# Mutating an antibody Fv against a Neglectibacter metal-dependent transcriptional regulator

The target was a metal-dependent transcriptional regulator from Neglectibacter, possibly just one domain of it. The site was mostly helical and rich in charged side chains, with methionines and leucines offering nonpolar patches between them.

Target sequence: MDLLQAGGGNLDKEGFYTLKGYTMMEHGLITSSMEDYLEMICRMSEQSKVVRISSLAQALHVKPPSASKMAGNLRAQELIEFPRYGYITLTPMGKKLGEYLVQRHETIGRLLCLINGTQDELEEVEKIEHFLSPRTVLNIRKFLEQQEKK

Starting Fv: VH: EVQLVQSGAEVKKPGESLKISCKGSGYTSSVLVVGWVRQMPGKGLEWMGDIYITYNLITYSEKFKVQVTISADKSISTAYLQWSSLKASDTAMYYCARIIRPLSSPSILPMAYWGQGTLVTVSS VL: DIVMTQTPLSLSVTPGQPASISCRSSQSLVDDWGDSALHWYLQKPGQSPQLLIYKASDRASGVPDRFSGSGSGTDFTLKISRVEAEDVGVYYCSQTLQPPITFGQGTKVEIK

The predicted pose of the binder on its target:
């Protein structure tokens, strides 16, 4: 019953990309650097119950003071929380946006590997991913799914 | 085609060290995640931990956190599972598996492809 | 930790007949996108596990359409519409909603 009022299961994926993620990114509330950090926090949260500033800094190849500053920016946008012991956790909004950013990264990565005939396009993905709209990312995903069926 | 090739079977004595490998090939993604799974003789499957080879980001099951070390060499697309001091209770089959996120479901992490397994036998 | 419980643990099937395996999780496996983080694997005798079904109902590449998955939340079912000799082995369900990744105990399927 609640899903009918919310528009059903798959509507959230397309509706979310159109409404929330697009609005935040379009209005400049989330910088490209913030996106990189939030994406990494999301990946770390999928595999560990705790996310530490030191581990985040190491994963992003930055110094801990830089990671602490960016975590402050993410907290100011209510995308993460800092618990008492310096652990990072995602807010509900941060989790949803982070999951979109992970999907975006992997979708673009598969496209570039396909068209270039390569197995690793990490650097180019990281350079361009911030400039693609959620609608474009969704359409790339649909294109790739169509190609995989052929 | 994605393939995972593991190092060969090992027969060891208690107290010896061991490092087994899992080499992947045939990728179509920039992000490489490999999991390690133990199967004790006649038993089910147990997740030991994962490594994002791309980011050298390692996660351990609490059960295995102090028993093994997971590592990788990104340049040759290889993950490792290592013991500093084997016990007889480490006798098991060890699988690596490639975790591939479906494009339509960003939070879903199935073990899509599996290595052939490495049998480790530890006996006095 | 999320506990995965399979029933039955053993199943003997006449070739050509259907089979059904149940998997129950100790908490909902539905993620924020409405998908169930539940997957099925088959380990044939002497082989590695192989992915059959992911996301509760989606067949992995190359898996015959006689295999189907269903369910949501905490209750999941794998069905084989017509069991063949090559389908013997141990079937495992697994959840990836949150660490630690956990597996059911396995269901051994044999031919009568």
């Amino acid at each position: 019953m609640d899903l009918l009022q919310a528009g059903g299961g798959n509507l959230d994926k397309e509706g979310f990309y159109t409404l929330k993620g697009y609005t935040m990114m379009e209005h400049g509330l989330i910088t490209s650097s913030m996106e990189d950090y939030l994406e990494m926090i999301c990946r770390m949260s999928e595999q560990s119950k705790v996310v530490r500033i030191s581990s985040l800094a190491q994963a992003l190849h930055v110094k801990p003071p830089s990671a602490s500053k960016m975590a402050g920016n993410l907290r100011a946008q209510e995308l993460i929380e800092f618990p008492r012991y310096g652990y990072i956790t995602l807010t509900p909004m941060g989790k949803k946006l982070g999951e979109y950013l992970v999907q975006r990264h992997e979708t673009i990565g598969r496209l570039l590997c396909l068209i270039n005939g390569t197995q690793d396009e990490l650097e180019e993905v990281e350079k361009i991913e911030h400039f693609l709209s959620p609608r474009t990312v969704l359409n790339i995903r649909k294109f790739l799914e169509q190609q995989e069926k052929k | 085609e994605v393939q995972l090739v593991q190092s060969g079977a090992e027969v060891k004595k208690p107290g010896e060290s061991l490092k087994i490998s899992c080499k992947g090939s045939g990728y179509t993604s920039s992000v490489l995640v490999v999991g390690w799974v133990r199967q004790m003789p006649g038993k089910g499957l147990e997740w030991m931990g994962d490594i994002y080879i791309t980011y050298n980001l390692i996660t351990y099951s609490e059960k295995f956190k102090v028993q093994v070390t997971i590592s990788a060499d990104k340049s040759i697309s290889t993950a490792y599972l290592q013991w500093s001091s084997l016990k007889a209770s480490d006798t098991a089959m060890y699988y690596c598996a490639r975790i591939i996120r479906p494009l339509s479901s960003p939070s879903i992490l199935p073990m899509a492809y599996w290595g052939q397994g490495t049998l480790v036998t530890v006996s006095s | 930790d999320i506990v995965m419980t399979q029933t039955p643990l053993s199943l003997s099937v006449t070739p050509g007949q259907p089979a059904s395996i149940s998997c129950r999780s100790s908490q909902s496996l539905v993620d924020d996108w409405g998908d169930s983080a539940l997957h099925w694997y088959l380990q044939k005798p002497g082989q590695s596990p192989q992915l059959l079904i992911y996301k509760a109902s989606d067949r992995a590449s190359g898996v015959p359409d006689r295999f189907s998955g269903s369910g949501s939340g905490t209750d999941f079912t794998l069905k084989i519409s017509r069991v063949e000799a090559e389908d013997v082995g141990v079937y495992y369900c697994s959840q990836t909603l949150q660490p630690p990744i956990t597996f059911g105990q396995g269901t051994k399927v044999e031919i009568k």

All structures and binding effects described here were predicted by computation, so none should be taken as an experimental result. The prefixes H: and L: mark the binder's heavy and light chains, and residues without a prefix belong to the target. Numbering is sequential along each chain and follows no antibody scheme.

In the starting model, CDR-H2 lay against the stretch from Met40 to Gln47, CDR-H3 reached along the helix carrying Gln103 and Arg110, and CDR-L1 met Lys13, Lys95 and Glu99. Each design was made from, and compared with, the best one so far, called the template.

## Design 1: H:Y52F

H:Y52F scored far below the template. In CDR-H2, H:Tyr52 had rested against Arg43 and Gln47 while hydrogen bonding to Glu46. Phenylalanine kept the ring but lacked the hydroxyl, and the Fv could no longer be placed reliably on the target. That suggested the bond to Glu46 was an important anchor.

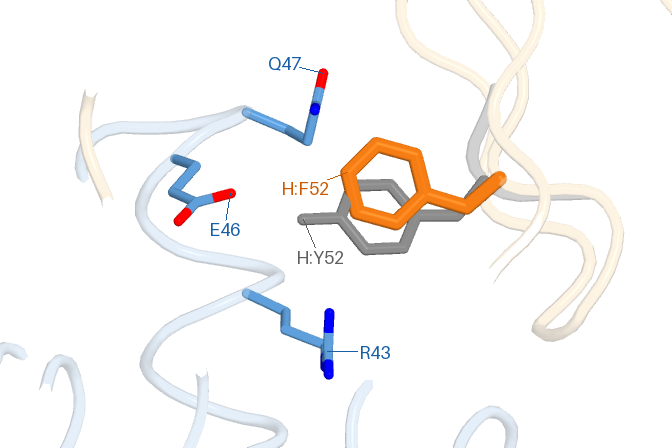
H:Y52F near Arg43, Glu46 and Gln47, with the old side chain in gray, the new one in orange and target residues in blue. Dashes in these pictures mark polar contacts in a single prediction; a bond that most other predictions lack is treated as absent in the text.

## Design 2: H:G26S and H:L109R

Together, H:G26S and H:L109R were predicted to impair binding severely. H:Gly26 in CDR-H1 had only grazed Gln119, as H:Leu109 in CDR-H3 had Glu46, and the mutant gave no dependable complex. Serine may have restricted the backbone, or arginine may have disturbed the pairings around Glu46, but neither was tested alone.

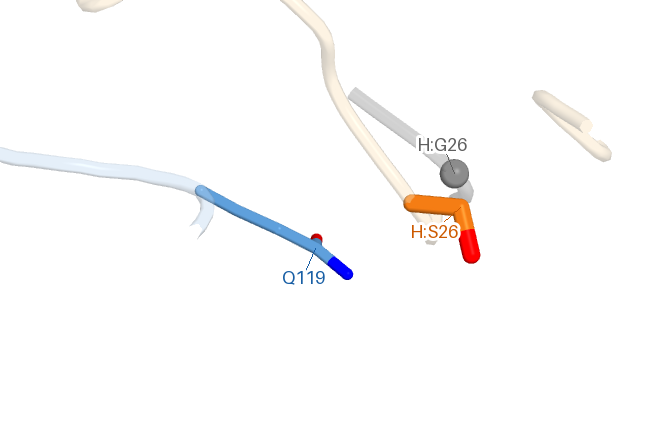
H:G26S beside the target's Gln119.

## Design 3: L:D32W

The L:D32W mutant was expected to be a much weaker binder. L:Asp32 in CDR-L1 had formed a salt bridge with Lys95 while sitting near the like-charged Glu99. With tryptophan, no convincing binding arrangement emerged. A bulky ring plausibly fitted poorly among these charged groups, although this design could not separate added size from lost charge.

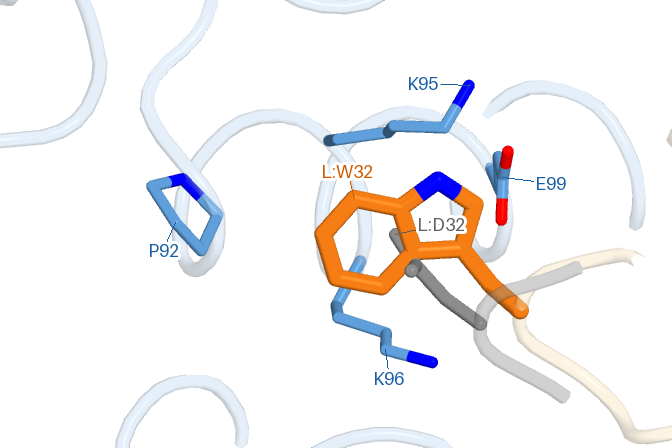
L:D32W with Pro92, Lys95, Lys96 and Glu99 of the target.

## Design 4: L:L97Y

L:L97Y was predicted to improve binding and became part of the template. Neither leucine nor tyrosine at this CDR-L3 position made steady contact with the target. Elsewhere, H:Leu103 gained contact with Glu106, and H:Arg101 lost its salt bridge to that residue. An indirect effect on CDR-H3 was possible, but the contacts did not explain the gain.

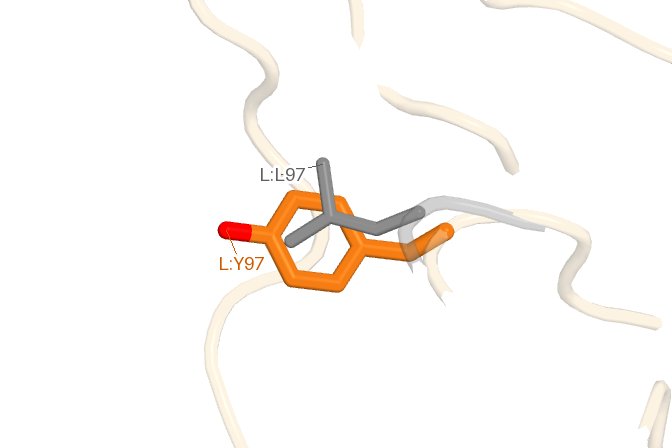
L:L97Y, with no target residue near enough to be drawn.

## Design 5: H:Y52I and H:L103H

Combining H:Y52I with H:L103H was expected to hurt badly, and the model could not settle on a pose. Isoleucine removed both the ring and the Glu46 hydrogen bond of H:Tyr52. In CDR-H3, H:Leu103 had nestled among Glu106, Thr107, Arg110, Arg141 and Leu144, with a backbone hydrogen bond to Gln103. The more polar histidine may have suited that spot poorly, though design 1 suggested that losing the tyrosine could have been enough.

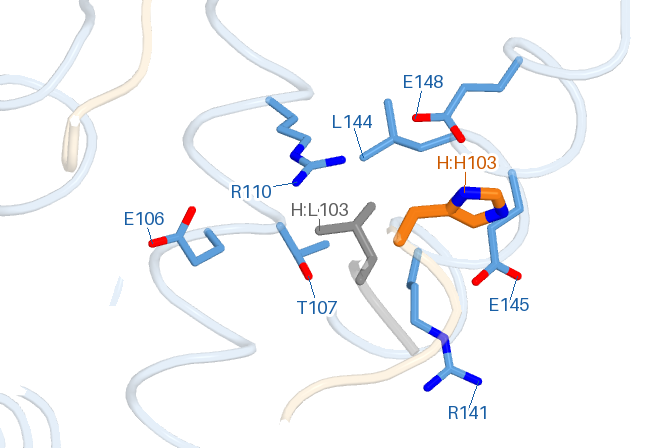
H:L103H laid onto the earlier design's pose, among Glu106, Thr107, Arg110, Arg141 and Leu144.

## Design 6: H:I100V

H:I100V scored below the template. Both isoleucine and the shorter valine only brushed Arg110. H:Arg101 regained its Glu106 salt bridge, but the hydrogen bonds from H:Ser29 to Glu106 and from H:Thr59 to Gln47 disappeared, as did the contact between H:Tyr52 and Gln47. The extra carbon of this CDR-H3 isoleucine may have helped position the neighboring loops.

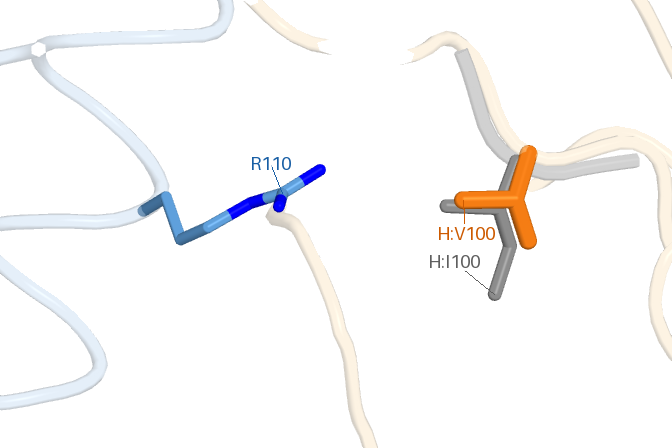
H:I100V next to the target's Arg110.

## Design 7: H:S30P and H:V31N

The CDR-H1 pair H:S30P and H:V31N was predicted to diminish binding. Proline settled against Gly109 and Leu122, which serine had only skimmed, and asparagine replaced valine's packing against Glu106 with a hydrogen bond. Meanwhile, H:Thr54 lost contact with Leu122. A new hydrogen bond must repay the cost of shedding water, and the gains here may not have covered the lost packing.

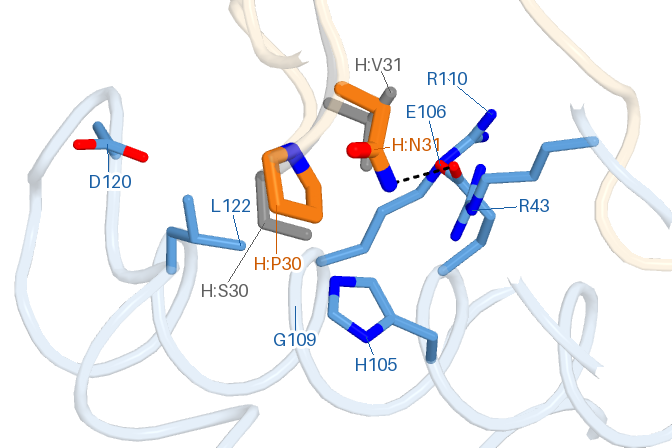
H:S30P and H:V31N with nearby target residues, including Glu106, Gly109 and Leu122.

## Design 8: L:W33Y

With L:W33Y, the Fv was expected to be a weaker binder. L:Trp33 in CDR-L1 had leaned on Glu99 and hydrogen bonded to it. Tyrosine did both and also reached Asp12, so the local contacts offered little explanation. The smaller ring may have mattered, as may the loss of the hydrogen bond from H:Thr59 to Gln47.

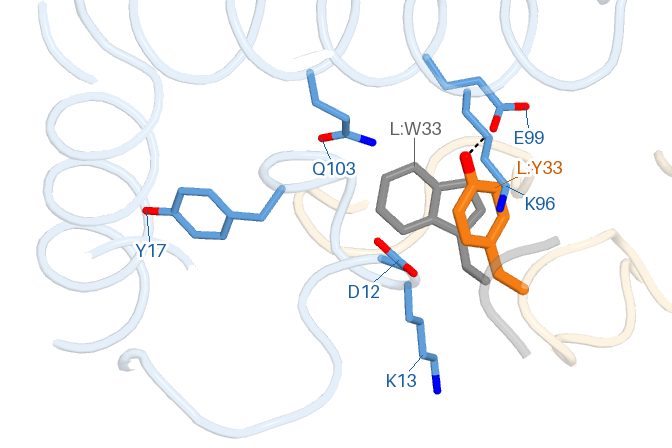
L:W33Y amid target residues including Asp12, Lys96 and Glu99.

## Design 9: H:L103W

A large drop in binding was predicted for H:L103W. Leucine had fitted against Thr107, Leu144 and the long side chains of Glu106, Arg110 and Arg141, whereas tryptophan left the complex poorly defined. This single mutation showed that the position was sensitive in its own right, probably because the space could not take an indole ring.

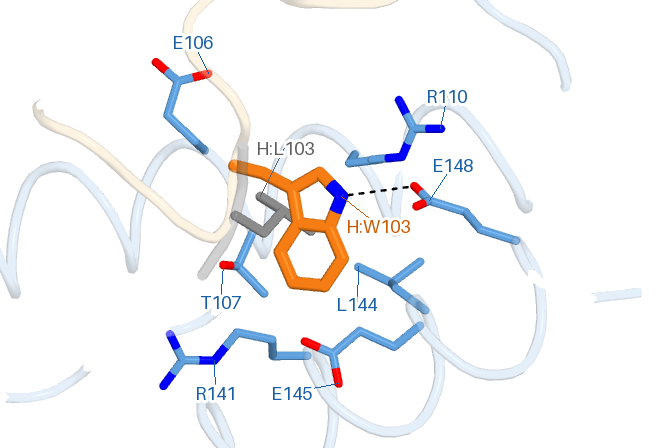
H:L103W surrounded by Glu106, Thr107, Arg110, Arg141 and Leu144.

## Design 10: L:W33D

L:W33D was expected to hurt binding. Aspartate gained a salt bridge with Lys96, but it gave up tryptophan's packing and hydrogen bond with Glu99 and put a negative charge beside that glutamate. Where opposite charges lie this close on a helix, attracting one can mean repelling the other.

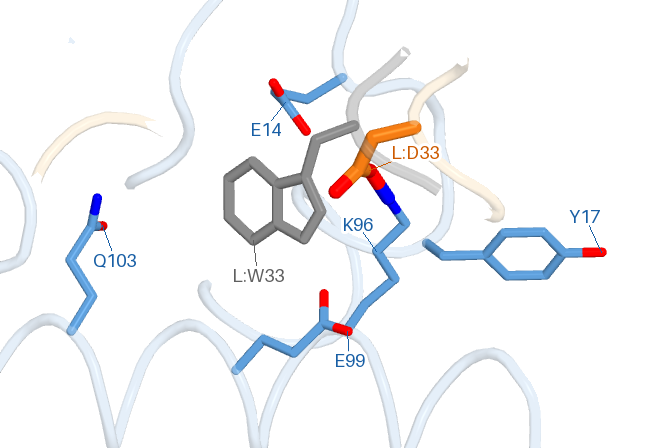
L:W33D near Lys96, Glu99 and Gln103 of the target.

## Design 11: H:Y27N and H:R101G

The design carrying H:Y27N and H:R101G scored far below the template and had no trustworthy pose. H:Tyr27 in CDR-H1 had made only glancing contact with Thr118. H:Arg101 in CDR-H3, despite lying near Arg43, had formed a salt bridge with Glu46, pressed against Val102 and made a backbone hydrogen bond to Arg110. Losing the arginine seemed the likelier cause, though the pairing left that unproven.

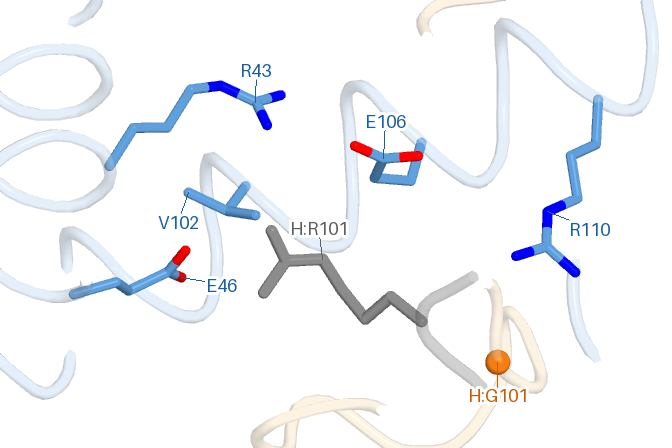
H:R101G overlaid on the earlier design's pose, with Arg43, Glu46, Val102, Glu106 and Arg110.

## Design 12: H:S107A

H:S107A was predicted to boost binding and was carried forward with L:L97Y. This CDR-H3 serine had hydrogen bonded to Glu99 at the start, but in the template it only grazed that residue, as did alanine. New packing appeared elsewhere: H:Ser30 with Leu122, H:Val31 with Arg43, and H:Arg101 with Glu106. Dropping an underused hydroxyl may have let the heavy chain sit more snugly.

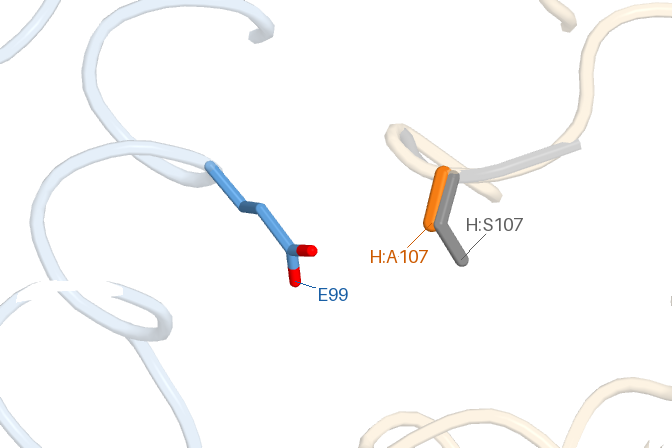
H:S107A beside the target's Glu99.

## Design 13: L:W33R

L:W33R scored below the new template. There, tryptophan lay against Gly15, Phe16 and Glu99 and kept its hydrogen bond to Glu99. Arginine merely skimmed Glu14, Gly15, Tyr17 and Glu99, forming no salt bridge despite its complementary charge. A new hydrogen bond from H:Asp50 to Gln47 apparently did not make up for losing the broad aromatic surface.

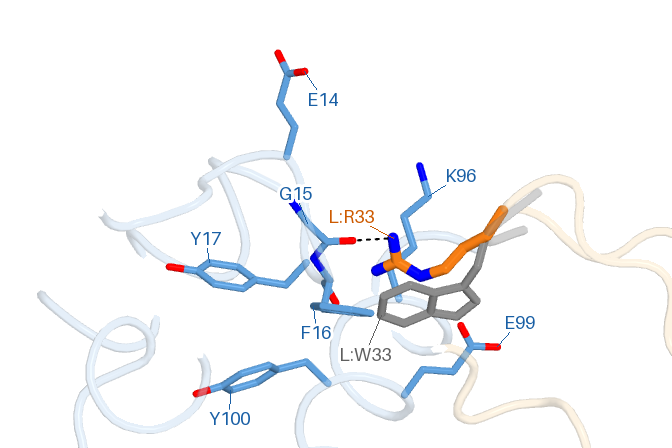
L:W33R with target residues including Glu14, Gly15, Phe16, Tyr17 and Glu99.

## Design 14: H:D50E and H:R101N

H:D50E with H:R101N was expected to give a far weaker binder. H:Asp50 in CDR-H2 had been in only marginal contact with Gln47, while H:Arg101 had engaged Glu46, Val102, Glu106 and Arg110. The mutant could not be positioned with confidence. A short, neutral asparagine could not reproduce the Glu46 salt bridge, but the longer glutamate may also have contributed.

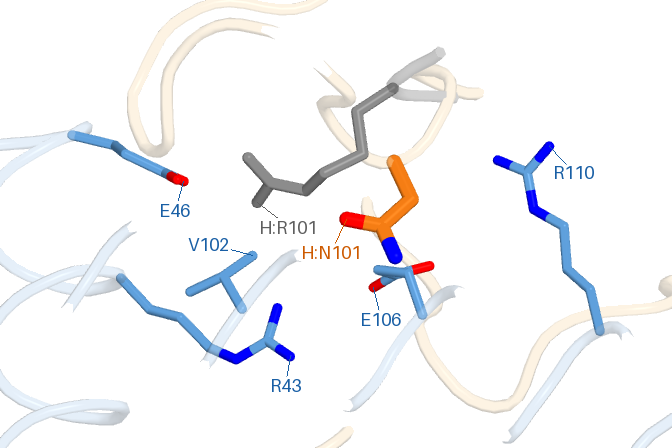
H:R101N placed on the earlier design's pose, near Arg43, Glu46, Val102, Glu106 and Arg110.

## Design 15: H:R101D

On its own, H:R101D was predicted to diminish binding sharply, again with no reliable complex. Aspartate removed the positive partner of Glu46, shortened the side chain that had lain against Val102 and Glu106, and added another acid. Nearby Arg43 might have seemed to invite a negative charge, but all three replacements were consistent with a need for arginine's reach and positive charge.

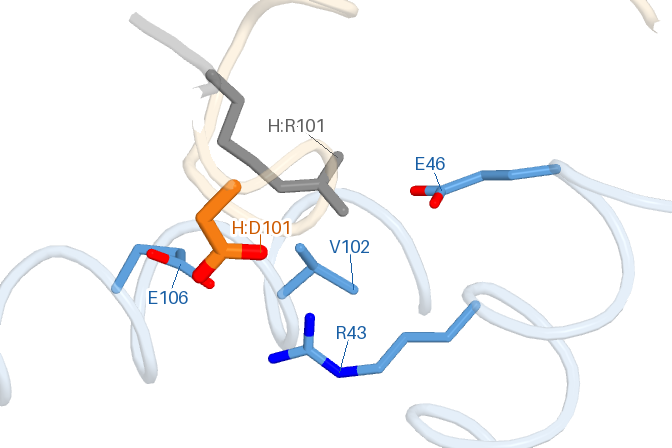
H:R101D superimposed on the earlier design's pose, with Arg43, Glu46, Val102 and Glu106.

## Design 16: H:D50T and H:S104D

The combination of H:D50T and H:S104D scored above the template, and both mutations were kept. H:Thr50 rested against Gln47 and hydrogen bonded to it, where aspartate had hardly made contact. In CDR-H3, H:Asp104 turned serine's light touch on Arg141 into packing, although it formed no salt bridge and lay near the like-charged Glu145.

H:Thr59 lost its Gln47 hydrogen bond but gained contact with Ser48. Lys49 picked up a salt bridge from L:Asp1 and packing from L:Pro99. A closer fit along Gln47 to Lys49 was a plausible explanation, but neither mutation could be credited alone.

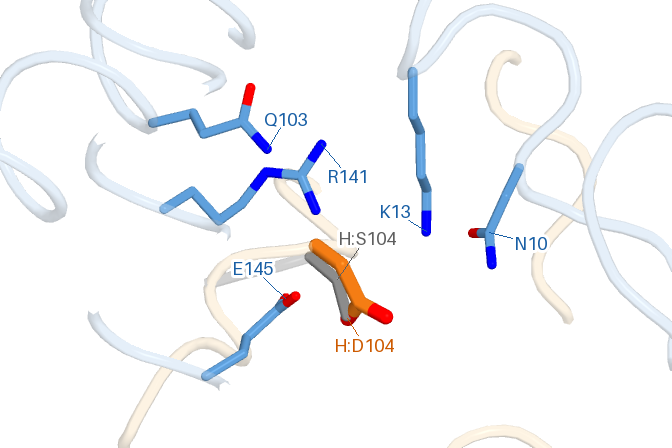
H:S104D with Asn10, Lys13, Gln103, Arg141 and Glu145 of the target.

## Design 17: L:D32S

L:D32S scored about level with the template and was not adopted. Serine gave up the Lys95 salt bridge but replaced the repulsion from Glu99 with a hydrogen bond, while H:Leu103 lost contact with Thr107. These effects may have roughly canceled. Since the charge appeared dispensable, bulk became the better explanation for the L:D32W result.

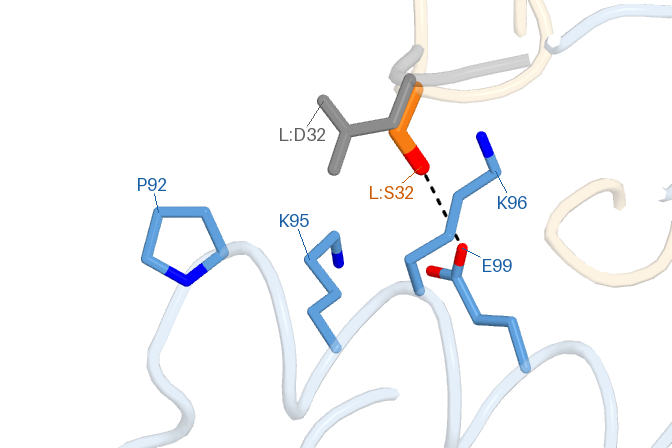
L:D32S alongside Pro92, Lys95, Lys96 and Glu99.

## The resulting Fv: H:D50T, H:S104D, H:S107A and L:L97Y

Design 16 was the best overall. It scored far above the starting Fv, and its interface was predicted with confidence.

Its sequence: VH: EVQLVQSGAEVKKPGESLKISCKGSGYTSSVLVVGWVRQMPGKGLEWMGTIYITYNLITYSEKFKVQVTISADKSISTAYLQWSSLKASDTAMYYCARIIRPLDSPAILPMAYWGQGTLVTVSS VL: DIVMTQTPLSLSVTPGQPASISCRSSQSLVDDWGDSALHWYLQKPGQSPQLLIYKASDRASGVPDRFSGSGSGTDFTLKISRVEAEDVGVYYCSQTYQPPITFGQGTKVEIK

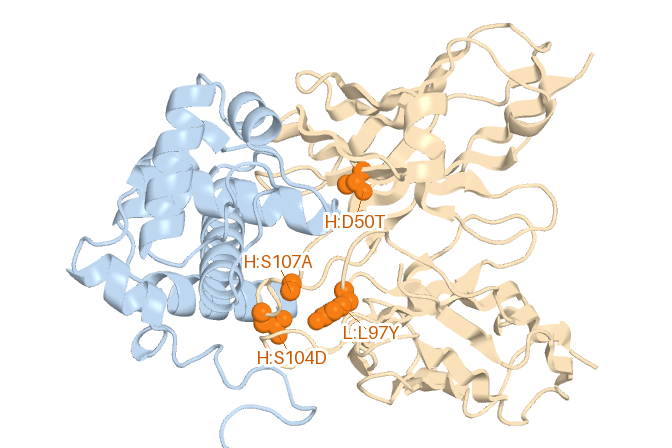
The whole final complex, with the target in pale blue, the binder in pale orange and the side chains that differ from the start as orange spheres.

## What this target wanted from a binder

The predictions favored keeping three heavy-chain anchors. H:Tyr52 supplied a ring against Arg43 and Gln47 and a hydroxyl for Glu46. H:Arg101 offered a long, positive side chain to the same glutamate, and H:Leu103 fitted a medium-sized nonpolar group among Thr107, Arg110, Arg141 and Leu144. Every design that altered one of these scored far below its template.

On the light chain, tryptophan was preferred at L:33, beside Glu99, over tyrosine, aspartate or arginine. L:32 accepted a small polar residue, either aspartate or serine, but not tryptophan.

The predicted gains came from positions that had little or no target contact when they were mutated: tyrosine at L:97, alanine at H:107, and threonine at H:50 together with aspartate at H:104. Light contact did not guarantee tolerance, however, since H:I100V and the H:G26S and H:L109R pair both lost ground. Overall, the predictions argued against adding bulk at H:103 or L:32, removing the partners of Glu46, and trading established packing for a charge that merely looked complementary.